Mutations in a minibinder against a putative glutamine amidotransferase

The target is a putative glutamine amidotransferase from Dielma fastidiosa.

Target sequence: MKTKIAVAVRCMKDKDYTYHYANTDYLYMLDKIDALGVPIFPLMDAKQAALTCDGLLLPGGADLNPALYHQLPDPTVTDYFDEIDTLDLNLIQAFMQQHKPILGICRGLQVLNVAFGGTLIQDIPNHSQKADRHVLTHEVKIVKDSQLASILNESTQVNSLHHQVIDRLGDGLKAVAFSSEGYIEAIEADNILAVQWHPEALTHEPDQLRLFKSFIKQCQK

Starting binder sequence: GILKFTEKVIDNLANAWEILFKEAKKHGRRNGRLLFTLKGDDIIIELVDAKGEVKKRVIVQLER

In silico complex, binder last:
Amino acid sequence: MKTKIAVAVRCMKDKDYTYHYANTDYLYMLDKIDALGVPIFPLMDAKQAALTCDGLLLPGGADLNPALYHQLPDPTVTDYFDEIDTLDLNLIQAFMQQHKPILGICRGLQVLNVAFGGTLIQDIPNHSQKADRHVLTHEVKIVKDSQLASILNESTQVNSLHHQVIDRLGDGLKAVAFSSEGYIEAIEADNILAVQWHPEALTHEPDQLRLFKSFIKQCQK
Amino acid sequence: GILKFTEKVIDNLANAWEILFKEAKKHGRRNGRLLFTLKGDDIIIELVDAKGEVKKRVIVQLER
């Protein structure tokens, strides 16, 4: 039976309509690692998802509501969706309670940090690349002896499709990758790994595919 | 009434994911989306390409 990965759905606003969606890059990625995605959206019971699924994927998406880290929104904050923030926080709690792996991507790294009591910088320049999302544009340095270094080595090339970053790291998390400017690009804790870039768009790179293979291996324990 | 997300509903969602991915794979499409719509007791899941054209639809019935 295939490994089941809970995939938190995302939300976007287009004119008068709000949509729940998942980018097909995640479909292609899960297929490459022979895993089955289970879309989870705001009306679903997070505890039931954590009992039935083997791991949690928190994809990229909209900004978080800054009230979650006790700040007022800057003008640069894009549309945020309280229902998606609540979904992610409930899923994080439920999967941690079951001691099941969590992989966070972009927004997923940010919401994990906030779940652990951390904060975000609401806008930084030059981290939303103009090149296609499948193009590598900058290097990250990875902490020696981290879980991430065992997967990606001590540096790798990545994409950058974000305008927010971690400010204060949440309690119990370790920062394990950094941009050249010193921004946190990855975090880890027991059963938790998250990255600020979009490896689902980079599965043609062997090291980025290894990231997902490592995640699935953890879900199968 | 209250909509329930049982183990059976979760299994049906996983099957819908597989059906929709098989369709996406036939077309080799990039930058597409799955769109999710709750309509009554149904979750409507649509594979949509970058132009917004629906390529396949699967319906998963929720339990009440």
């Amino acid at each position: 039976m295939k490994t089941k990965i809970a995939v938190a759905v995302r939300c976007m606003k287009d004119k008068d309509y709000t949509y729940h969606y998942a980018n097909t890059d995640y479909l292609y990625m899960l297929d490459k690692i022979d895993a089955l995605g289970v879309p989870i959206f705001p009306l679903m019971d997070a505890k039931q998802a954590a009992l039935t699924c083997d791991g949690l994927l928190l994809p990229g998406g909209a900004d978080l509501n800054p009230a979650l880290y006790h700040q007022l929104p800057d003008p640069t904050v894009t549309d945020y969706f309280d229902e998606i923030d609540t979904l992610d926080l409930n899923l994080i709690q439920a999967f941690m309670q079951q001691h099941k792996p969590i992989l966070g991507i972009c927004r997923g790294l940010q919401v994990l940090n906030v779940a652990f009591g951390g904060t975000l910088i609401q806008d930084i320049p030059n981290h939303s690349q103009k090149a296609d999302r499948h193009v590598l544009t900058h290097e990250v340095k990875i902490v020696k002896d981290s879980q991430l270094a065992s997967i990606l080595n001590e540096s790798t090339q990545v994409n950058s499709l974000h305008h927010q970053v971690i400010d204060r790291l949440g309690d119990g998390l370790k920062a394990v990758a950094f941009s050249s400017e010193g921004y946190i690009e990855a975090i880890e804790a027991d059963n938790i790994l998250a990255v600020q870039w979009h490896p689902e768009a980079l599965t043609h790179e062997p090291d980025q595919l290894r990231l997902f293979k490592s995640f699935i291996k953890q879900c199968q324990k | 009434g209250i909509l329930k997300f049982t183990e059976k509903v979760i299994d049906n969602l996983a099957n819908a994911w597989e059906i929709l991915f098989k369709e996406a794979k036939k077309h080799g499409r990039r930058n597409g989306r799955l769109l999710f719509t709750l309509k009554g007791d149904d979750i409507i899941i649509e594979l949509v390409d970058a132009k917004g054209e629906v390529k396949k639809r699967v319906i998963v019935q929720l339990e009440r």

Every structure and every effect on binding described here comes from computation, not from experiment.

1. The first candidate mutates Trp17 to Ser in the binder's first helix, where the indole ring lies against target residues Val7, Leu27, Leu30 and Gly37. The mutation is predicted to impair binding. Serine forms a hydrogen bond to the Gly37 backbone but gives up the packing, and a small polar group is probably a poor substitute for a large ring on this hydrophobic patch. The starting design remains the parent sequence, on which the next mutation is made.

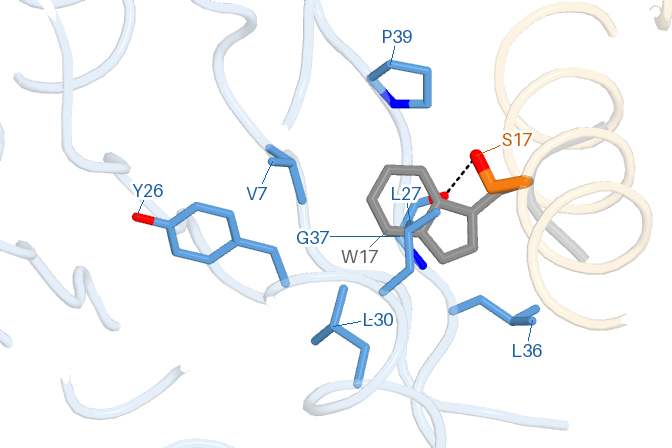
Binder Trp17 (gray) to Ser (orange), with target residues including Val7, Leu27, Leu30 and Gly37 in blue. Throughout, dashed lines are the polar contacts of just the one model drawn; some don't hold up in repeat predictions, and the text doesn't count them.

2. Binder Phe5, a loop residue resting on target Met44, is changed to Val. The modelled interface improves. Valine keeps Met44 and also reaches target Asp45, while binder Leu3 and Ile10 gain contacts with target Leu43 and Cys53, respectively. A compact, branched side chain may let this segment settle closer to the target. Val5 is carried forward in the parent sequence.

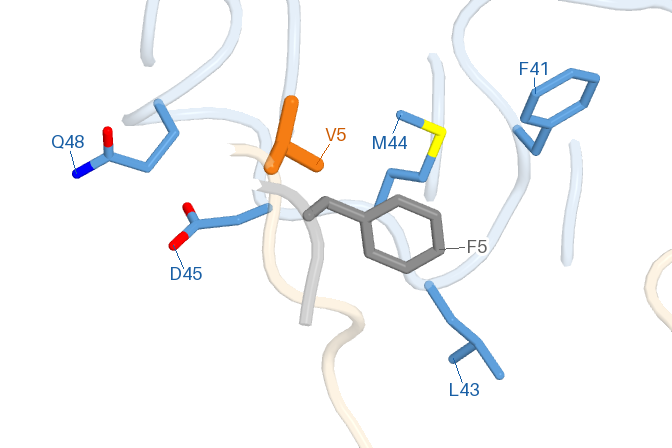
Binder Phe5 to Val, shown with target Phe41, Leu43, Met44, Asp45 and Gln48.

3. Leu20 to Arg alters a position in the binder's first helix that only grazes target Leu27. The result is a large predicted loss. Arginine is just as marginal a contact; elsewhere, binder Trp17 gains target Ala22, binder Lys25 forms a salt bridge with target Asp31, and binder Ile10 loses target Thr52. These shifts do not explain so large an effect. Possibly the leucine supports the binder's own hydrophobic packing, which a charge would disturb. Leu20 is retained.

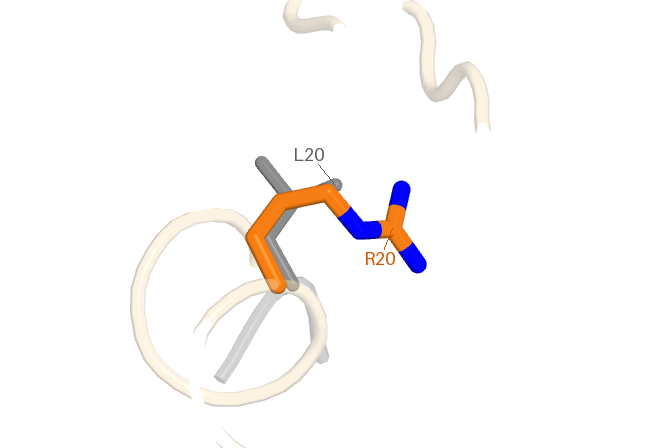
Binder Leu20 to Arg, with no target residue near enough to be drawn.

4. Near the binder's N terminus, Ile2 contacts target Asp45 and is mutated to Phe. This is predicted to be neutral. The ring lies against target Leu43 instead, apparently exchanging one contact for another of similar value. The parent sequence keeps Ile2.

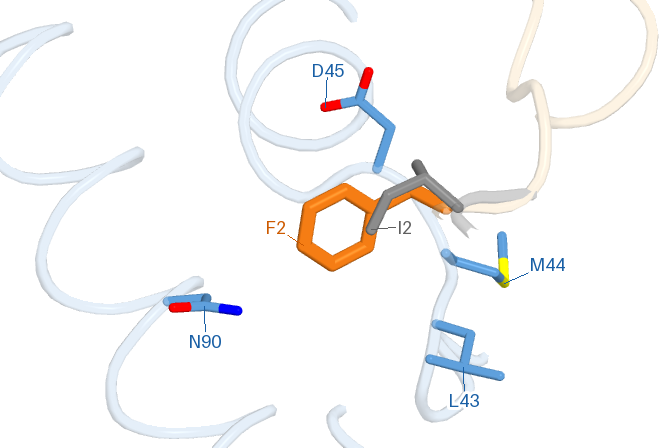
Binder Ile2 to Phe, with target Leu43, Met44, Asp45 and Asn90.

5. This candidate carries Leu35 to Arg in the binder's first strand, where leucine makes only glancing contact with target His20 and Tyr21. Predicted binding is essentially unchanged. Arginine leans on target Tyr19, while binder Ile10 loses target Thr52. The position seems peripheral enough to accept a long, charged side chain, but the mutation is not carried forward.

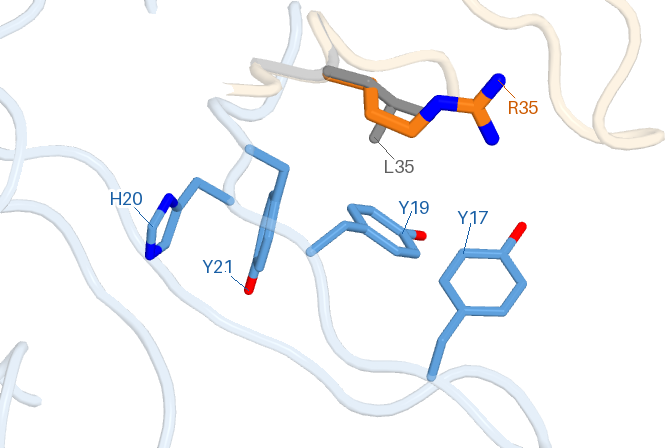
Binder Leu35 to Arg, beside target Tyr17, Tyr19, His20 and Tyr21.

6. Ala14 to Tyr enlarges a residue of the binder's first helix that sits against target Leu36. There is no clear predicted gain or loss. Tyrosine keeps Leu36, contacts target Lys2 and hydrogen bonds to its backbone. Binder Ile2, Lys4 and Val5 also gain contacts, but binder Leu3 loses target Leu43, and binder Ile10 loses target Thr52 and Cys53. The ring may shift the binder so that these changes cancel. Ala14 stays.

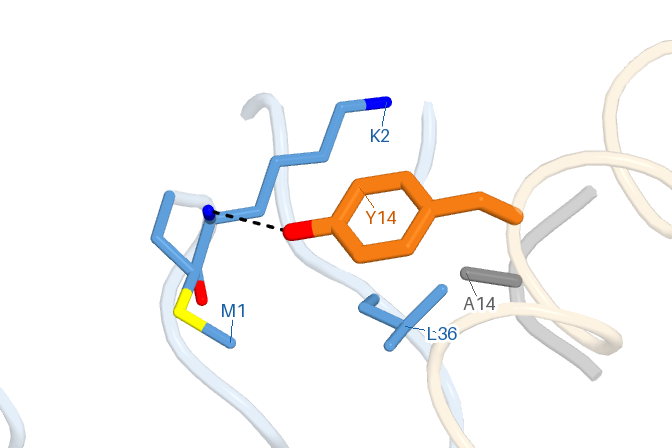
Binder Ala14 to Tyr, with the old binder superposed on the new pose and target Met1, Lys2 and Leu36 drawn.

7. The binder's first residue, Gly1, which scarcely reaches target Leu43, is mutated to Met. The modelled interface is about as favorable as before. Methionine also remains at the fringe, which probably explains its lack of effect, although binder Ile10 and Ala14 now touch target Lys4 and binder Trp17 touches target Leu36. The parent sequence is unchanged.

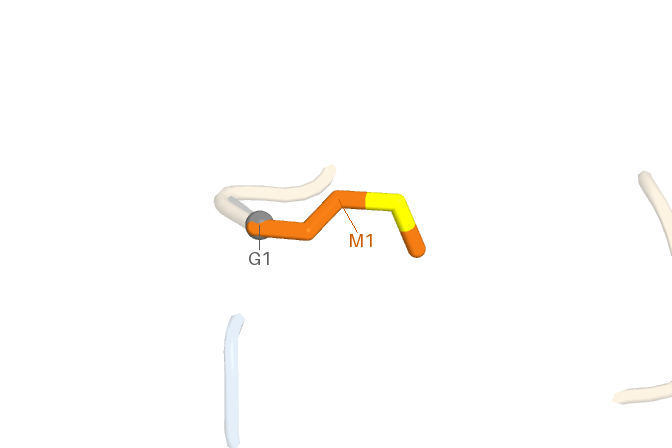
Binder Gly1 to Met, with no target residue close enough to be shown.

8. Arg29 to Ile replaces a binder loop residue that forms a salt bridge with target Asp25 and lies against target Tyr28. The mutation is predicted to be beneficial. The salt bridge disappears, and the backbone of Ile29 hydrogen bonds to Tyr28. Binder Trp17 gains target Tyr26 and Leu36, and binder Ala14 gains target Lys4. A rearranged loop may seat the helix better, though some of these contacts also appear in candidate 7 without benefit. Ile29 joins Val5 in the parent sequence.

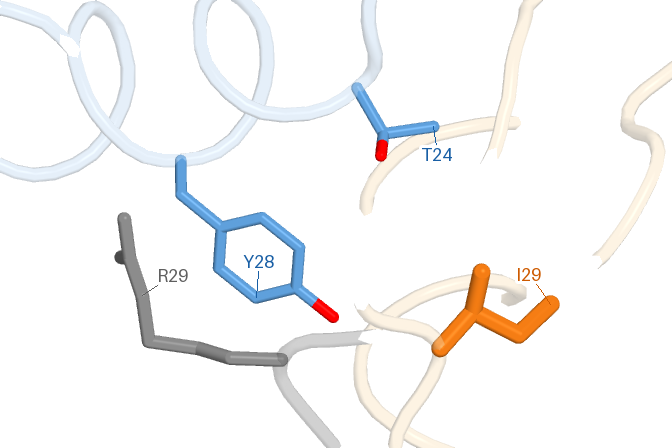
Binder Arg29 to Ile, with the old binder superposed on the new pose and target Thr24 and Tyr28 drawn.

9. In the same binder loop, Asn31 brushes target Thr24 and His134 and is changed to Thr. The predicted effect is negligible. Threonine only skims Thr24, while the backbone of binder Arg30 gains a hydrogen bond to that residue and binder Arg33 gains one to target Tyr19. Such bonds may add little where water competes for the same groups. Asn31 is kept.

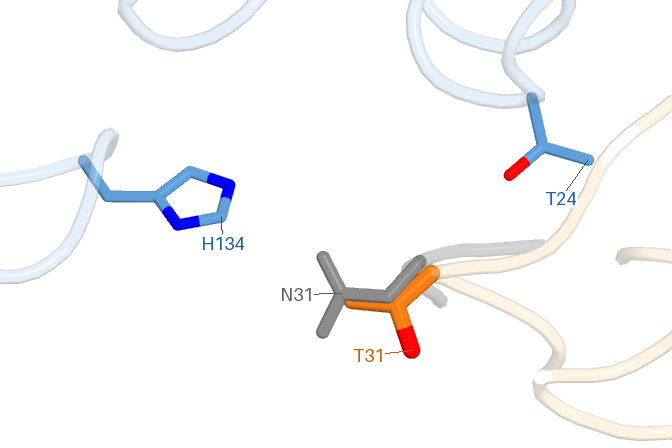
Binder Asn31 to Thr, near target Thr24 and His134.

10. Glu18 to Trp changes a residue of the binder's first helix that makes a salt bridge with target Lys2 and touches target Leu36. This candidate is predicted to bind about as well as the parent sequence. Tryptophan keeps the Leu36 contact without the charge pair, suggesting that the salt bridge contributes little or that the larger nonpolar surface compensates. Glu18 remains.

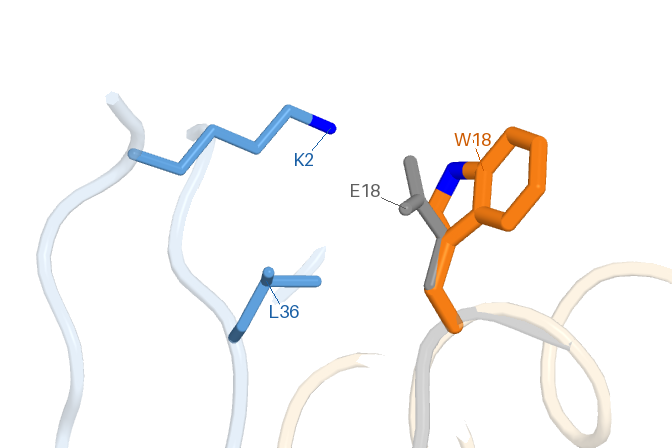
Binder Glu18 to Trp, with target Lys2 and Leu36.

11. Binder Val5, which contacts target Met44 and Gln48 in the current parent sequence, is mutated to Thr. The modelled interface neither improves nor deteriorates. Threonine keeps those contacts, touches target Asp45 and hydrogen bonds to its backbone. However, binder Leu3 loses its backbone hydrogen bond with Asp45, and binder Ile10 loses target Cys53. Valine and threonine share a small, beta-branched shape, which may matter more here than polarity. Val5 is retained.

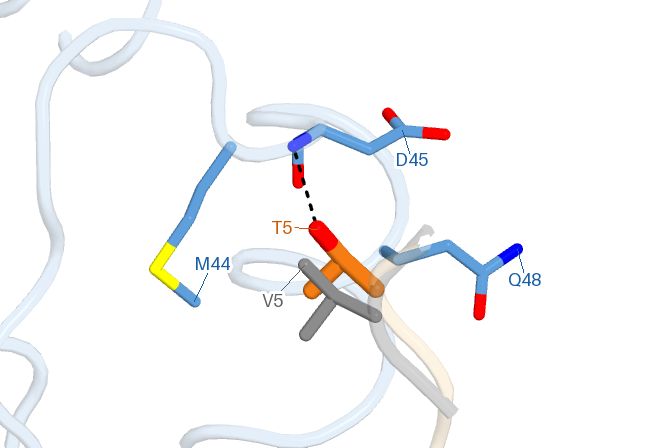
Binder Val5 to Thr, alongside target Met44, Asp45 and Gln48.

12. Arg30 to Lys conserves the charge of a binder loop residue that rests on target Tyr28. The substitution is predicted to be neutral. Lysine makes no consistent contact with the target, and binder Glu7 loses target Thr52, so neither original contact appears essential. The parent sequence keeps Arg30.

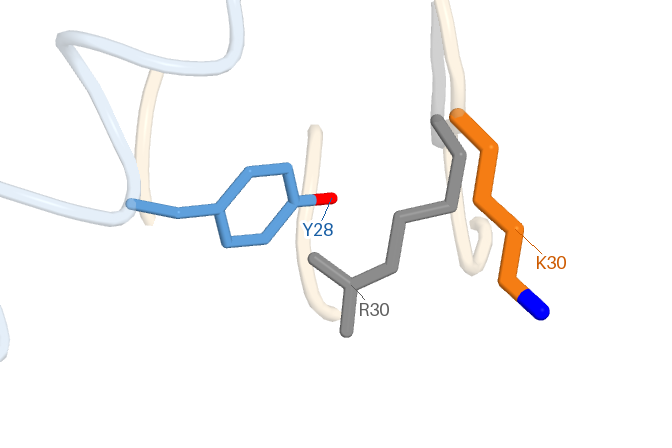
Binder Arg30 to Lys, shown with target Tyr28.

13. In the binder's second strand, Ile43 lies against target Phe41 and is mutated to Leu. A predicted gain follows. Leucine still meets Phe41, and the differences lie elsewhere: binder Val5 gains a backbone hydrogen bond to target Gln48 and contact with target Ala49, binder Leu13 gains target Met44, and binder Glu7 loses target Thr52. Moving the side-chain branch point may let the neighboring hydrophobic surfaces fit more closely. Binder Leu43 enters the parent sequence.

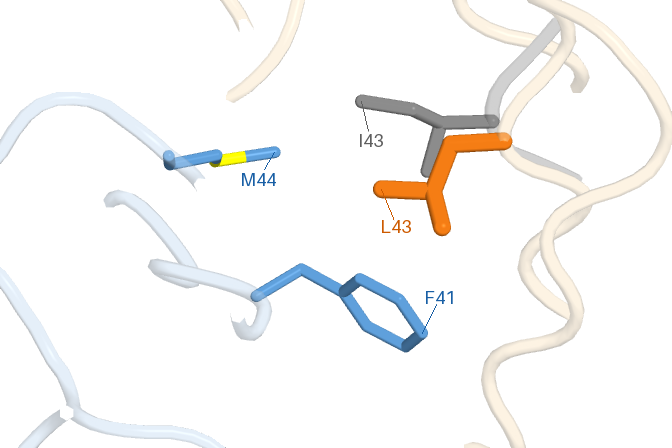
Binder Ile43 to Leu, with target Phe41 and Met44.

14. Leu35 to Ile alters the binder strand residue at the edge of target His20 and Tyr21. Predicted binding hardly changes. Isoleucine contacts target Tyr19, as arginine does in candidate 5, and the similar result for such different side chains suggests that this contact is worth little. Leu35 stays.

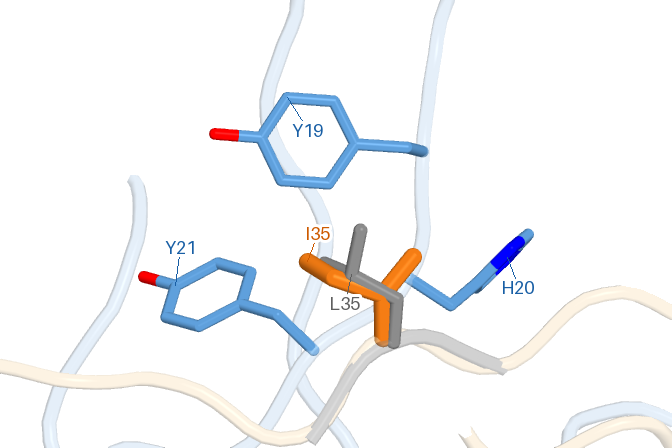
Binder Leu35 to Ile, beside target Tyr19, His20 and Tyr21.

15. Binder Leu3 is mutated to Phe. This loop residue lies against target Leu43 and Met44, and its backbone hydrogen bonds with the backbones of target Leu43 and Asp45. The modelled interface holds steady. Phenylalanine reproduces all of these interactions, so the larger ring seems to fit without adding anything. It is not carried forward.

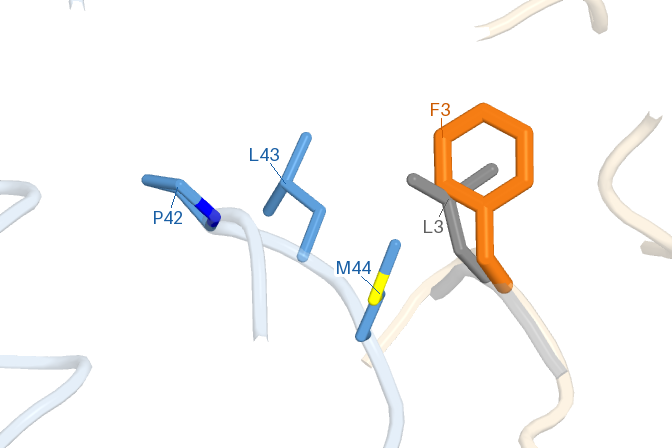
Binder Leu3 to Phe, with target Pro42, Leu43 and Met44.

16. Leu3 to Tyr places a phenol at the same binder position, where leucine runs along target Leu43 to Asp45. No appreciable change in binding is predicted. Tyrosine preserves the packing and backbone bonds, while binder Ile2 trades target Asp45 for contact and a backbone hydrogen bond with target Leu43. The added hydroxyl apparently finds no useful partner. Leu3 is kept.

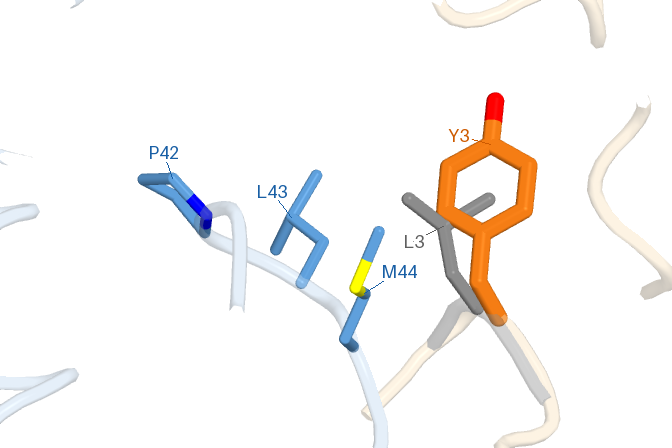
Binder Leu3 to Tyr, near target Pro42, Leu43 and Met44.

17. Leu3 to His substitutes a smaller, polar ring for the binder leucine that contacts target Leu43 and Met44. The mutation is predicted to be neutral. Histidine keeps Met44 and the backbone bonds but no longer packs against target Leu43; binder Ile10 and Leu13 lose target Cys53 and Met44, respectively. The backbone pairing, common to every residue tried here, probably matters more than the side chain. Leu3 again remains.

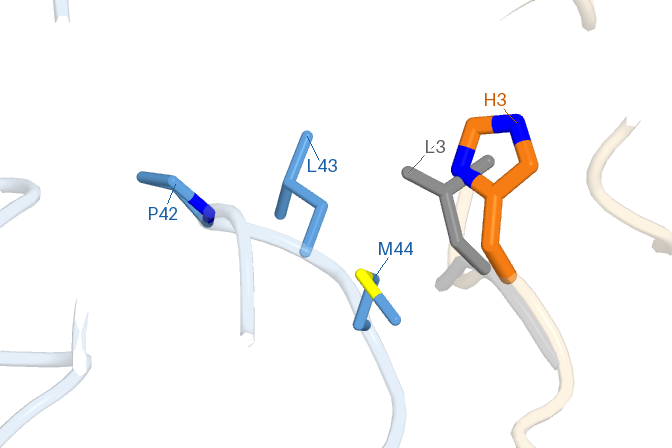
Binder Leu3 to His, alongside target Pro42, Leu43 and Met44.

18. Phe36 to Met changes a residue of the binder's first strand that sits among target Val9, His20, Tyr21, Ala22, Pro39 and Phe41 and pairs with the His20 backbone. Predicted binding is comparable to that of the parent sequence. Methionine loses the packing against His20 and Ala22 but keeps the other contacts and the backbone hydrogen bond. A flexible hydrophobic chain seems to fill this site adequately. Phe36 is retained.

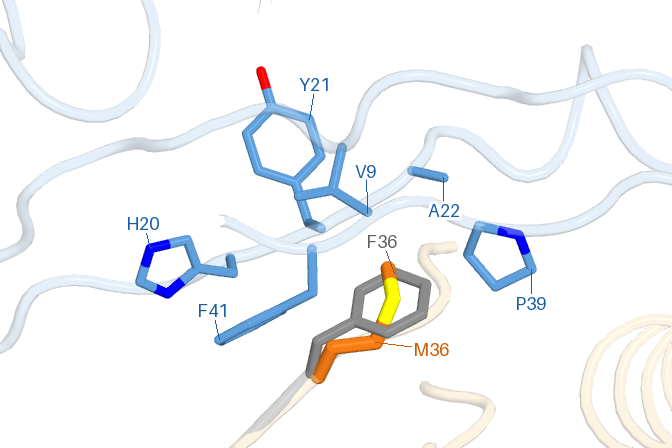
Binder Phe36 to Met, with target Val9, His20, Tyr21, Ala22, Pro39 and Phe41.

The best design overall is candidate 13, which combines Phe5 to Val, Arg29 to Ile and Ile43 to Leu. It shows a large predicted gain over the starting design, and its interface is modelled with confidence.

Final binder sequence: GILKVTEKVIDNLANAWEILFKEAKKHGIRNGRLLFTLKGDDLIIELVDAKGEVKKRVIVQLER

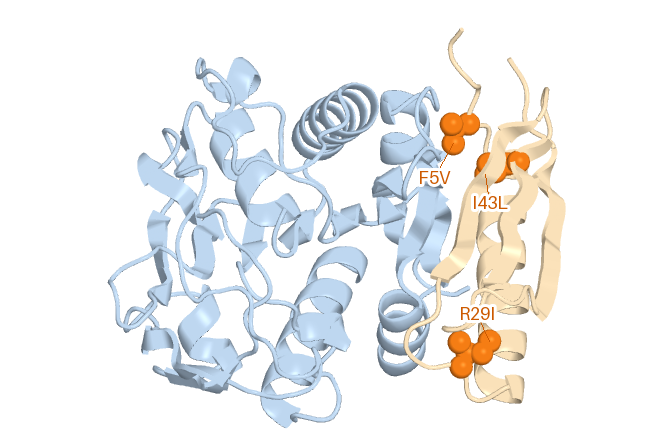
The whole final complex, with the target in pale blue, the binder in pale orange and the side chains that differ from the start as orange spheres.

Against this target, the predictions favor a helix that presents hydrophobic side chains, with a large one at binder position 17. Trp17 covers target Val7, Tyr26, Leu27, Leu30, Leu36, Gly37 and Pro39. Binder Ile10, Leu13 and Phe21 extend this face, and binder Asp11 forms a salt bridge with target Lys4, although no candidate tests these positions.

Backbone hydrogen bonds flank the helix in the model. Binder Gly32, Leu34 and Phe36 pair with target Thr24, Ala22 and His20, respectively, and binder Leu3 pairs with target Leu43 and Asp45. Binder position 3 accepts Leu, Phe, Tyr or His, and position 36 is served about equally by the bulky hydrophobic residues Phe and Met. The predicted gains appear to come from fit: a small, beta-branched residue at binder position 5 beside target Met44, Ile rather than Arg at position 29 beside target Tyr28, and Leu rather than Ile at position 43 against target Phe41.

The predictions disfavor a small polar residue in place of binder Trp17 and, most strongly, arginine in place of binder Leu20, even though that leucine hardly meets the target. Extra bulk at binder positions 1, 2, 14 and 18, or new peripheral contacts with target Tyr19, brings no predicted benefit in these candidates.